The target is an enamine deaminase of the RidA (YjgF/YER057c/UK114) family from Actinomycetota. The site lies mainly near its N-terminus, where a short strand runs between proline-rich loops. The binder is a nanobody, and residues are numbered sequentially along each chain. All structures and binding effects described here are computed, not measured.

Target sequence: MEPADLPPSPHTLVNPPELGPTPGFSHAVVPAPGRAVHLAGQIASGPGGTLVARDLPDQFGVALDNVVTALRACGGAPEHLVSLTIYTTDVPGYRSAAREIGRAYRARLGRHYPAMALLGVTDLFEPGALVELVGAAVIPDSGPGGTSA

Starting nanobody: DVQLVESGGGLVQAGGSLRVSCAASGRTLSNYAVGWFRQAPGKEREFVAAILFRIGITYYADSVKGRFTISRDSAKNTVYLQMNSLKPEDTAVYYCAAYSAGNASNYGKEEDYDYWGQGTQVTVSS

This is the structural model for those sequences.
């Protein structure tokens, strides 16, 4: 999969040097004025509502596709994400697959790094789900004479 | 693309003040971080100050804190650096630079800045 070529986010990514380097996330995001979008948690479910992937990197990719699909249904785009929280039942597996997950991430979000956390949980509601993604976005306002079409 | 033009450099006595300006064209700075860097003869270029244009958050190198103030004027699409209590060691070419604030960039690292002005000379005499 090739990395997505997204425009820069309309939001401001804030990374204080006091908090150290940010490989693959931002410490804070200050949104542009716009409409807030709160996205439900997404797992690797297909159109019929059943899991369509087995291993963690493939589940991550499908779950992220579902996040983007939900956001696009609101008129948003991936660079509008302000936060993305990653819940997994398998933190060691996530670490071991970091390169594959990173490729799946970049294929959908390119170099857009919202405020992010990765947390281990005992279980996820759907049997067999290894990862669940919870996003939030702000779709920026279109102003008079702006660059949006 | 944004084009940056610095102005306001010159000769000033130690202890004096000078304001340099960075005017932008091509695009509004509203989605950019703007930084000032300086390079003294024979030295590496170093970070001075930065501002996240839309939200007004500012950052300063330790060597200039309390003496320099970065600010913006949205109507003029311009960033200013007010330099007070100038010392001979402040003598340098001052460069304005910008990067898109929607990139995961470090405001203190010159390699993260995509657009640069030509520089303006500031000379502080003893």
């Amino acid at each position: 999969m090739e990395p997505a070529d997204l425009p820069p986010s309309p939001h401001t990514l804030v990374n204080p040097p006091e908090l150290g380097p940010t490989p693959g996330f931002s410490h804070a995001v200050v949104p542009a004025p716009g409409r807030a979008v709160h996205l439900a948690g997404q797992i690797a479910s297909g159109p019929g509502g059943t899991l369509v992937a087995r291993d963690l990197p493939d589940q991550f990719g499908v779950a992220l596709d579902n996040v983007v699909t939900a956001l696009r249904a609101c008129g948003g785009a991936p660079e509008h994400l302000v936060s993305l929280t990653i819940y997994t039942t398998d933190v060691p597996g996530y670490r071991s697959a970091a390169r594959e997950i990173g490729r799946a991430y970049r294929a959908r979000l390119g170099r857009h790094y919202p405020a992010m956390a990765l947390l281990g949980v005992t279980d996820l509601f759907e049997p067999g789900a290894l990862v669940e993604l919870v996003g939030a976005a702000v779709i920026p306002d279109s102003g008079p004479g702006g660059t949006s079409a | 693309d944004v084009q940056l033009v610095e102005s306001g450099g010159g000769l000033v006595q130690a202890g004096g003040s000078l304001r340099v300006s960075c005017a932008a064209s091509g695009r509004t700075l509203s989605n950019y971080a703007v930084g000032w860097f300086r390079q003294a003869p024979g030295k590496e270029r170093e970070f001075v100050a930065a501002i996240l244009f839309r939200i007004g958050i500012t950052y300063y190198a330790d060597s200039v804190k309390g003496r320099f103030t970065i600010s913006r004027d949205s109507a003029k699409n311009t960033v200013y650096l007010q330099m007070n209590s100038l010392k001979p060691e402040d003598t340098a070419v001052y460069y304005c630079a910008a990067y898109s604030a929607g990139n995961a960039s470090n405001y203190g690292k010159e390699e993260d800045y995509d657009y640069w002005g030509q520089g303006t000379q500031v000379t502080v005499s003893s």

Initially, the binder's CDR2 rests against target Thr12, Val30 and Ala32. Its CDR3 touches target Pro8, Thr12, Pro17 and Tyr113, and binder Ala101 forms a backbone-to-backbone hydrogen bond with target Leu13. Every replacement below is in the binder.

## Trial 1: positions 54 and 55

Arg54→Leu/Ile55→Glu ranks worse than the starting design, which remains the running best. Originally, Arg54 hydrogen-bonds to target Thr12 and Ile55 lies against Thr12 and Val30; the variant cannot be placed reliably on the target. A carboxylate beside nonpolar Val30 may be costly, though the two replacements cannot be separated.

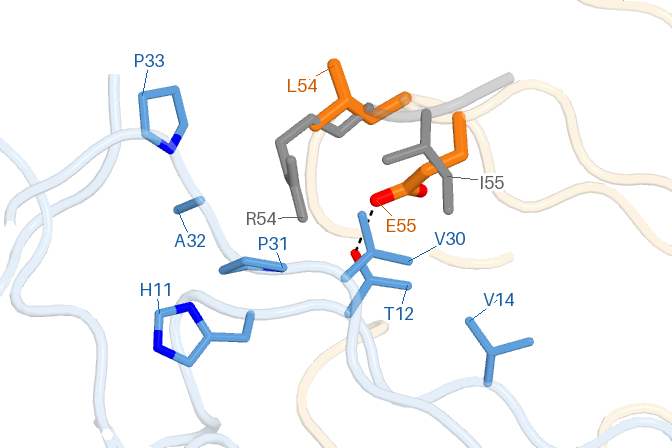
Arg54→Leu/Ile55→Glu near target Thr12, Val30 and Ala32, with old side chains gray, new ones orange and target residues blue. The close-ups each come from a single predicted structure, whose polar contacts are dashed; a bond that most other predictions lack is treated as absent in the text.

## Trial 2: positions 106 and 107

With Asn106→His/Tyr107→Met, predicted binding is stronger, and both are carried forward. Asn106 has no persistent contact, whereas histidine lies against target Asn15 and hydrogen-bonds to the Leu19 backbone. Tyr107 touches only target Pro17; methionine spans Asn15, Pro16 and Pro17 and pairs its backbone with that of Asn15. Binder Phe47 and Tyr59 also reach these prolines, and Leu52 reaches target Val14. The broader hold on this loop plausibly outweighs the CDR2 contacts lost at Ala32 and Thr12.

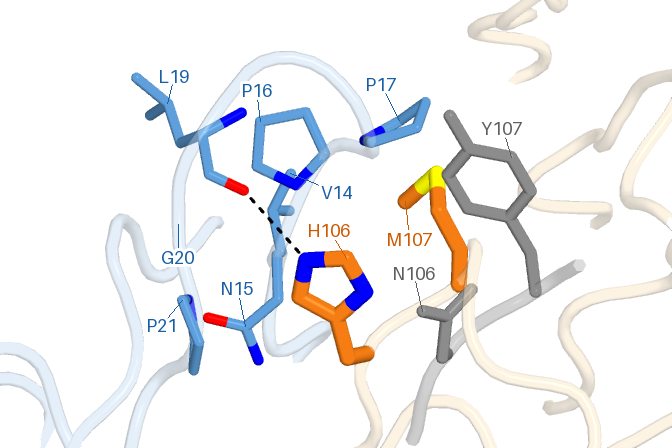
Asn106→His/Tyr107→Met beside target Asn15, Pro16, Pro17 and Leu19.

## Trial 3: position 105

Ser105→Gly gives a better predicted binder and becomes the running best. Both residues hydrogen-bond to target Asn15 through their backbone, so the local contacts do not explain the gain. Elsewhere, binder Asn31 gains hydrogen bonds to target His11 and Thr12, and Arg54 to the Pro31 backbone, perhaps reflecting a small shift in how the binder sits.

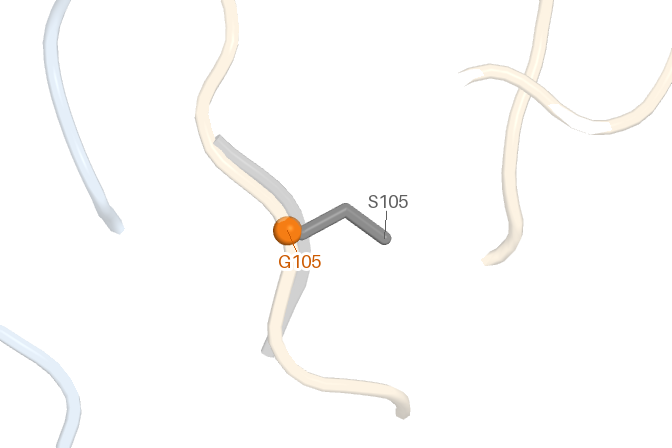
Ser105→Gly, with no target residue near enough to be drawn.

## Trial 4: positions 55 and 100

Ile55→Leu/Ser100→His ranks better, and both replacements are kept. In CDR2, isoleucine now touches only target Val30, while leucine covers Thr12 as well. In CDR3, the histidine ring rests on target Pro8, which serine merely grazes. Either improvement in packing could offset the loss of binder Arg54's hydrogen bonds to the backbone of target Val30 and Pro31.

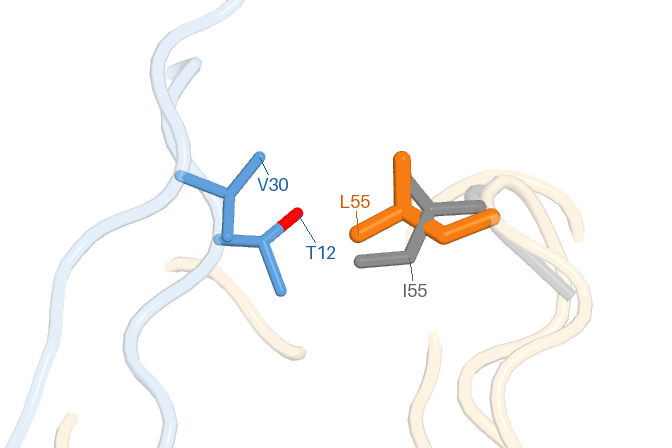
Ile55→Leu against target Thr12 and Val30.

## Trial 5: positions 59 and 106

Predicted binding is much weaker with Tyr59→Arg/His106→Val, so the running best stands. Arginine forms a salt bridge with target Glu18 but gives up tyrosine's contact with Pro16. Valine still touches target Pro17, yet loses Asn15 and cannot reproduce histidine's hydrogen bonds to the Pro16 and Leu19 backbone. Binder Phe47, Ala104 and Gly105 also lose contacts, suggesting a general loosening that the salt bridge does not repay.

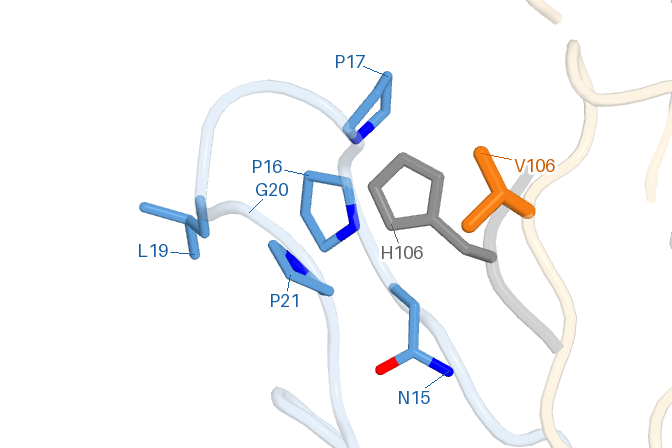
His106→Val beside the target loop from Asn15 to Pro21.

## Trial 6: positions 104 and 106

Ala104→Pro/His106→Phe is a poorer predicted binder and is set aside. Proline adds target Leu13 and Arg111 to alanine's contact with Tyr113, and phenylalanine spreads over Asn15, Pro17 and Leu19 through Pro21. Its ring, however, lacks histidine's hydrogen-bonding nitrogens. Wider packing may not compensate for those bonds, although proline could also strain CDR3.

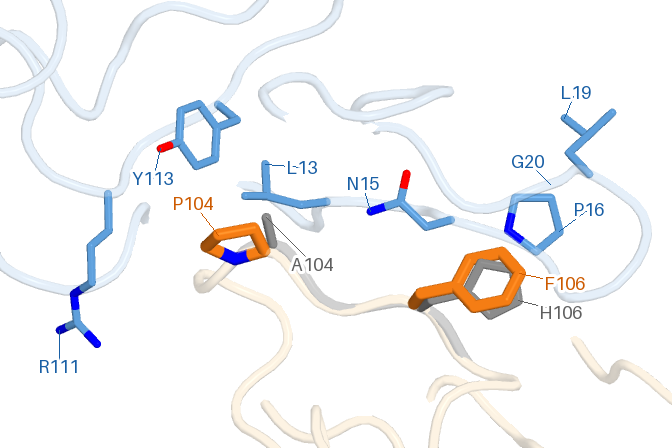
Ala104→Pro/His106→Phe among target Leu13, Asn15, Leu19, Arg111 and Tyr113.

## Trial 7: positions 102 and 107

Gly102→Leu/Met107→Tyr ranks far worse and is discarded. In the running best, Gly102 and Met107 pair their backbones with target Ser9 and Asn15, respectively; the variant has no dependable modelled placement. Since the starting design accommodates Tyr107, suspicion falls mainly on leucine, which may not fit where the backbones approach so closely.

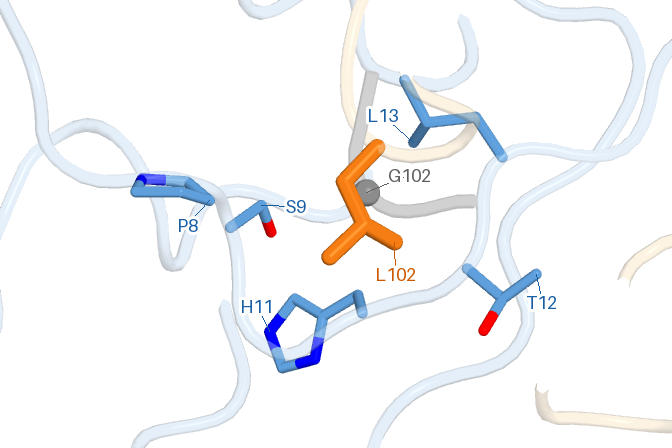
Gly102→Leu near target Pro8, Ser9 and His11.

## Trial 8: positions 55 and 59

Leu55→Pro/Tyr59→Asn makes predicted binding much weaker, and neither is retained. Proline keeps target Val30 but loses Thr12, to which binder Arg54 now bonds through its backbone instead. Asparagine keeps target Pro17 and hydrogen-bonds to Glu18, but loses Pro16. As in trial 5, a polar link to Glu18 appears a poor substitute for an aromatic ring across both prolines, though Pro55 may share the blame.

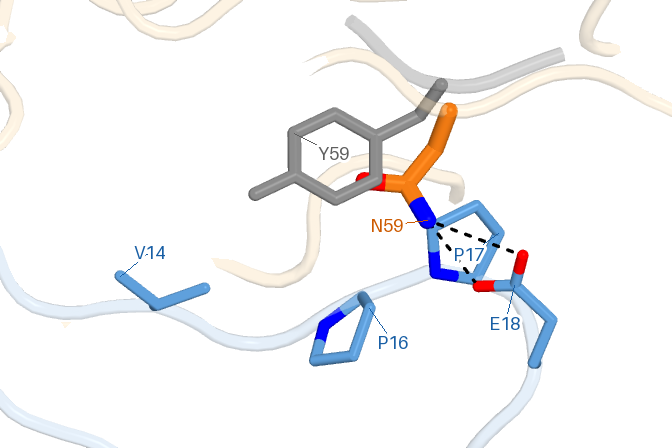
Tyr59→Asn beside target Pro16, Pro17 and Glu18.

## Trial 9: positions 105 and 106

Gly105→Gln/His106→Val yields a far poorer predicted binder, leaving the running best unchanged. Glutamine preserves the backbone hydrogen bond to target Asn15. Valine only brushes target Asn15 and Thr22, histidine's hydrogen bonds disappear, and binder Phe47 leaves Pro17. Valine at 106 is shared with trial 5, making it the likelier cause.

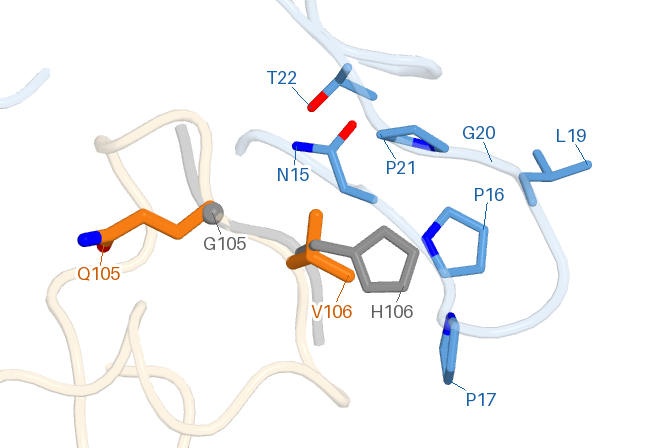
Gly105→Gln/His106→Val along the target loop from Asn15 to Thr22.

## Trial 10: positions 54 and 103

Arg54→Gly/Asn103→Phe ranks about the same and is not adopted. Glycine forfeits arginine's hydrogen bond to target Thr12, while phenylalanine extends asparagine's contact with Pro8 to Pro7 and Arg111. Either the loss and gain cancel, or neither matters much.

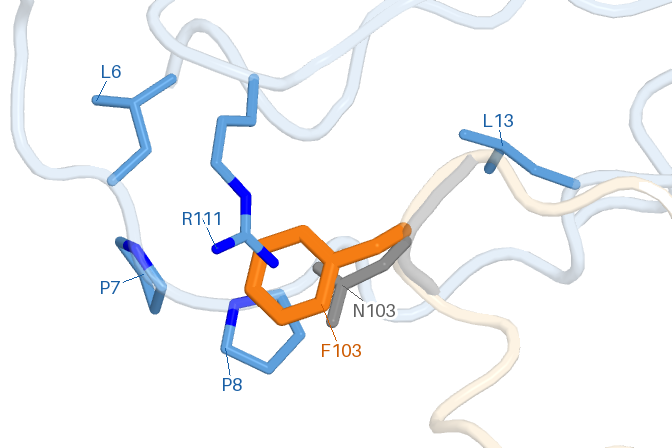
Asn103→Phe near target Pro7, Pro8 and Arg111.

## Trial 11: positions 105 and 109

Gly105→Lys/Lys109→Leu strengthens predicted binding and becomes the running best. Lys105 keeps the backbone hydrogen bond to target Asn15 without adding a side-chain contact. Leu109 settles on target Pro21, which lysine scarcely reaches. A nonpolar side chain meeting a proline ring is a plausible source of the gain, although neither replacement is tested alone.

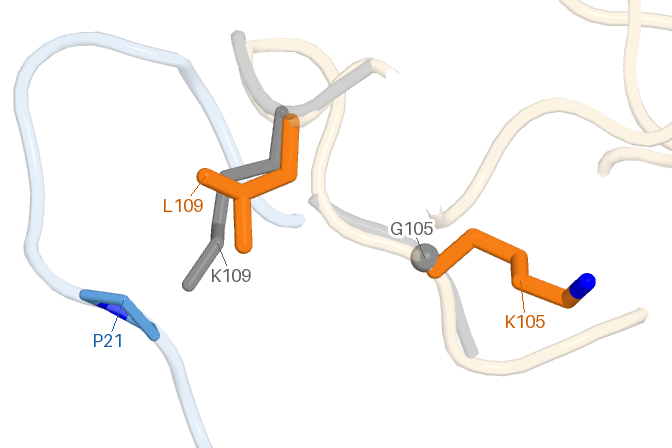
Gly105→Lys/Lys109→Leu with target Pro21.

## Trial 12: positions 102 and 103

The variant Gly102→Ile/Asn103→Leu ranks far worse and is dropped. Beforehand, Gly102 bonds to the backbone of target Ser9 and Asn103 lightly touches Pro8 and Leu13; afterwards, the model finds no reliable arrangement. Because position 103 accepts a bulky ring in trial 10, this result, like trial 7, points to crowding at 102.

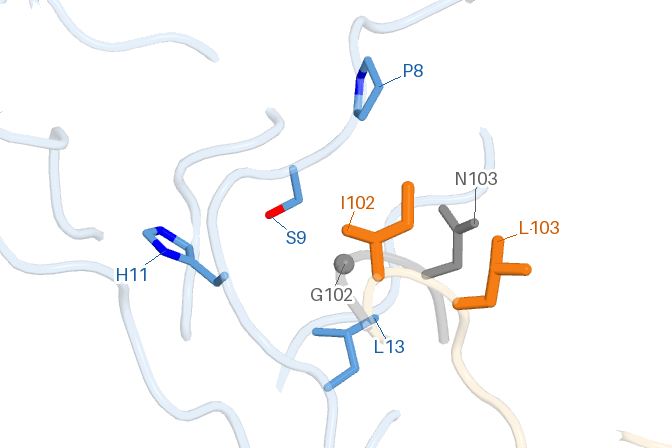
Gly102→Ile/Asn103→Leu near target Pro8, Ser9, His11 and Leu13.

## Trial 13: positions 103 and 106

Predicted binding is weaker with Asn103→Trp/His106→Leu, so neither is kept. Tryptophan reaches target Pro7, Pro8 and Arg111, as phenylalanine does. Leucine touches target Asn15 and Pro21, but loses Pro17 and histidine's hydrogen bonds. Binder Leu52 gains target Val14, while Leu109 loses Pro21. Again, a nonpolar residue at 106 seems unable to satisfy the loop's backbone.

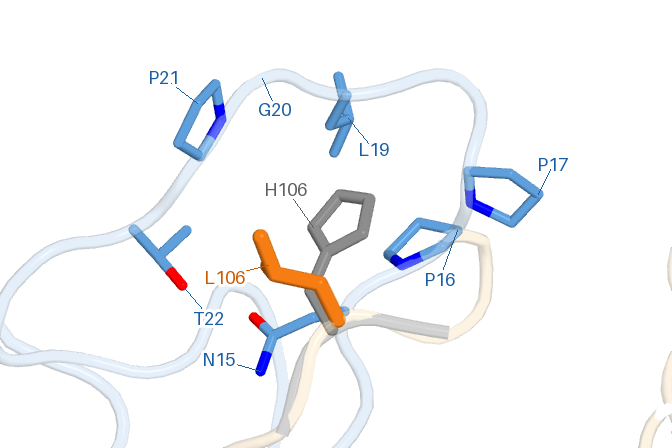
His106→Leu near target Asn15, Pro17, Leu19 and Pro21.

## Trial 14: positions 103 and 110

Asn103→Thr/Glu110→Ala leaves predicted binding essentially unchanged, and the running best stays. Threonine sits more firmly on target Pro8 than asparagine does, and neither residue at 110 contacts the target consistently. Both positions appear peripheral.

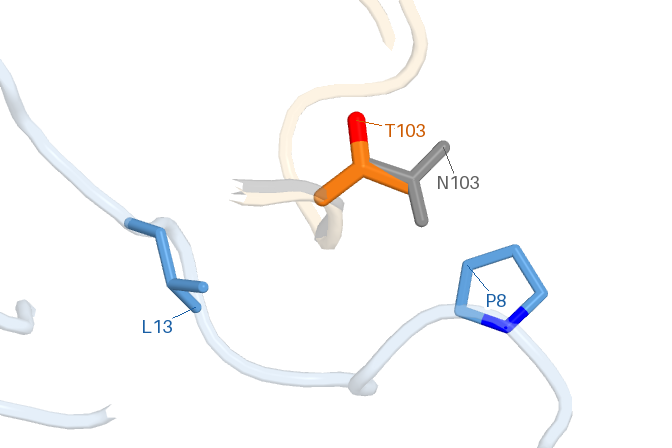
Asn103→Thr near target Pro8 and Leu13.

## Trial 15: positions 101 and 103

Ala101→Leu/Asn103→Asp ranks worse and is not carried forward. Leucine keeps the backbone pairing with target Leu13 and adds contact with Thr12, which binder Leu52 loses. Aspartate, like asparagine, only grazes target Pro8 and Leu13, while binder Met107 gains contacts with Asn15 and Pro16. These changes do not clearly explain the decline; competition for Thr12 and an unpaired charge are both possibilities.

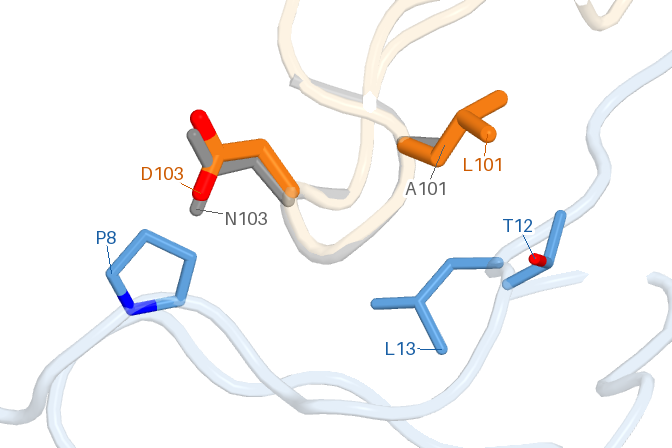
Ala101→Leu/Asn103→Asp beside target Pro8, Thr12 and Leu13.

## What the predictions favor

The best design overall comes from trial 11 and ranks far better than the start, with a confidently modelled interface. Its net changes are Ile55→Leu/Ser100→His/Ser105→Lys/Asn106→His/Tyr107→Met/Lys109→Leu.

Final nanobody: DVQLVESGGGLVQAGGSLRVSCAASGRTLSNYAVGWFRQAPGKEREFVAAILFRLGITYYADSVKGRFTISRDSAKNTVYLQMNSLKPEDTAVYYCAAYHAGNAKHMGLEEDYDYWGQGTQVTVSS

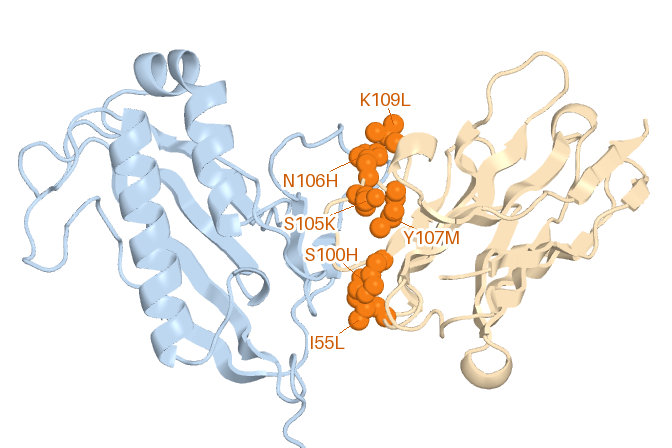
The final complex, with the target pale blue, the binder pale orange and side chains that differ from the start as orange spheres.

The predictions favor a CDR3 that follows the target's backbone, with binder Ala101, Gly102 and Met107 pairing with target Leu13, Ser9 and Asn15. Position 105 also bonds to Asn15 through its backbone and accepts either glycine or lysine. At 106 they favor histidine, which both packs against the loop and hydrogen-bonds to the Pro16 and Leu19 backbone.

Around this core, the preferred side chains are rings or nonpolar groups. Binder His100 covers target Pro8; Phe47, Tyr59 and Met107 gather around Pro17; and Leu109 meets Pro21. Leu52 and Leu55 cover Thr12, with Leu55 also on Val30, while Ala104 touches Tyr113. Positions 103 and 110 appear comparatively permissive.

Although these inferences rest on paired replacements, the predictions argue against bulk at 101 and especially 102, purely nonpolar residues at 106, glutamate or proline at 55, and trading the Tyr59 ring for a polar link to target Glu18.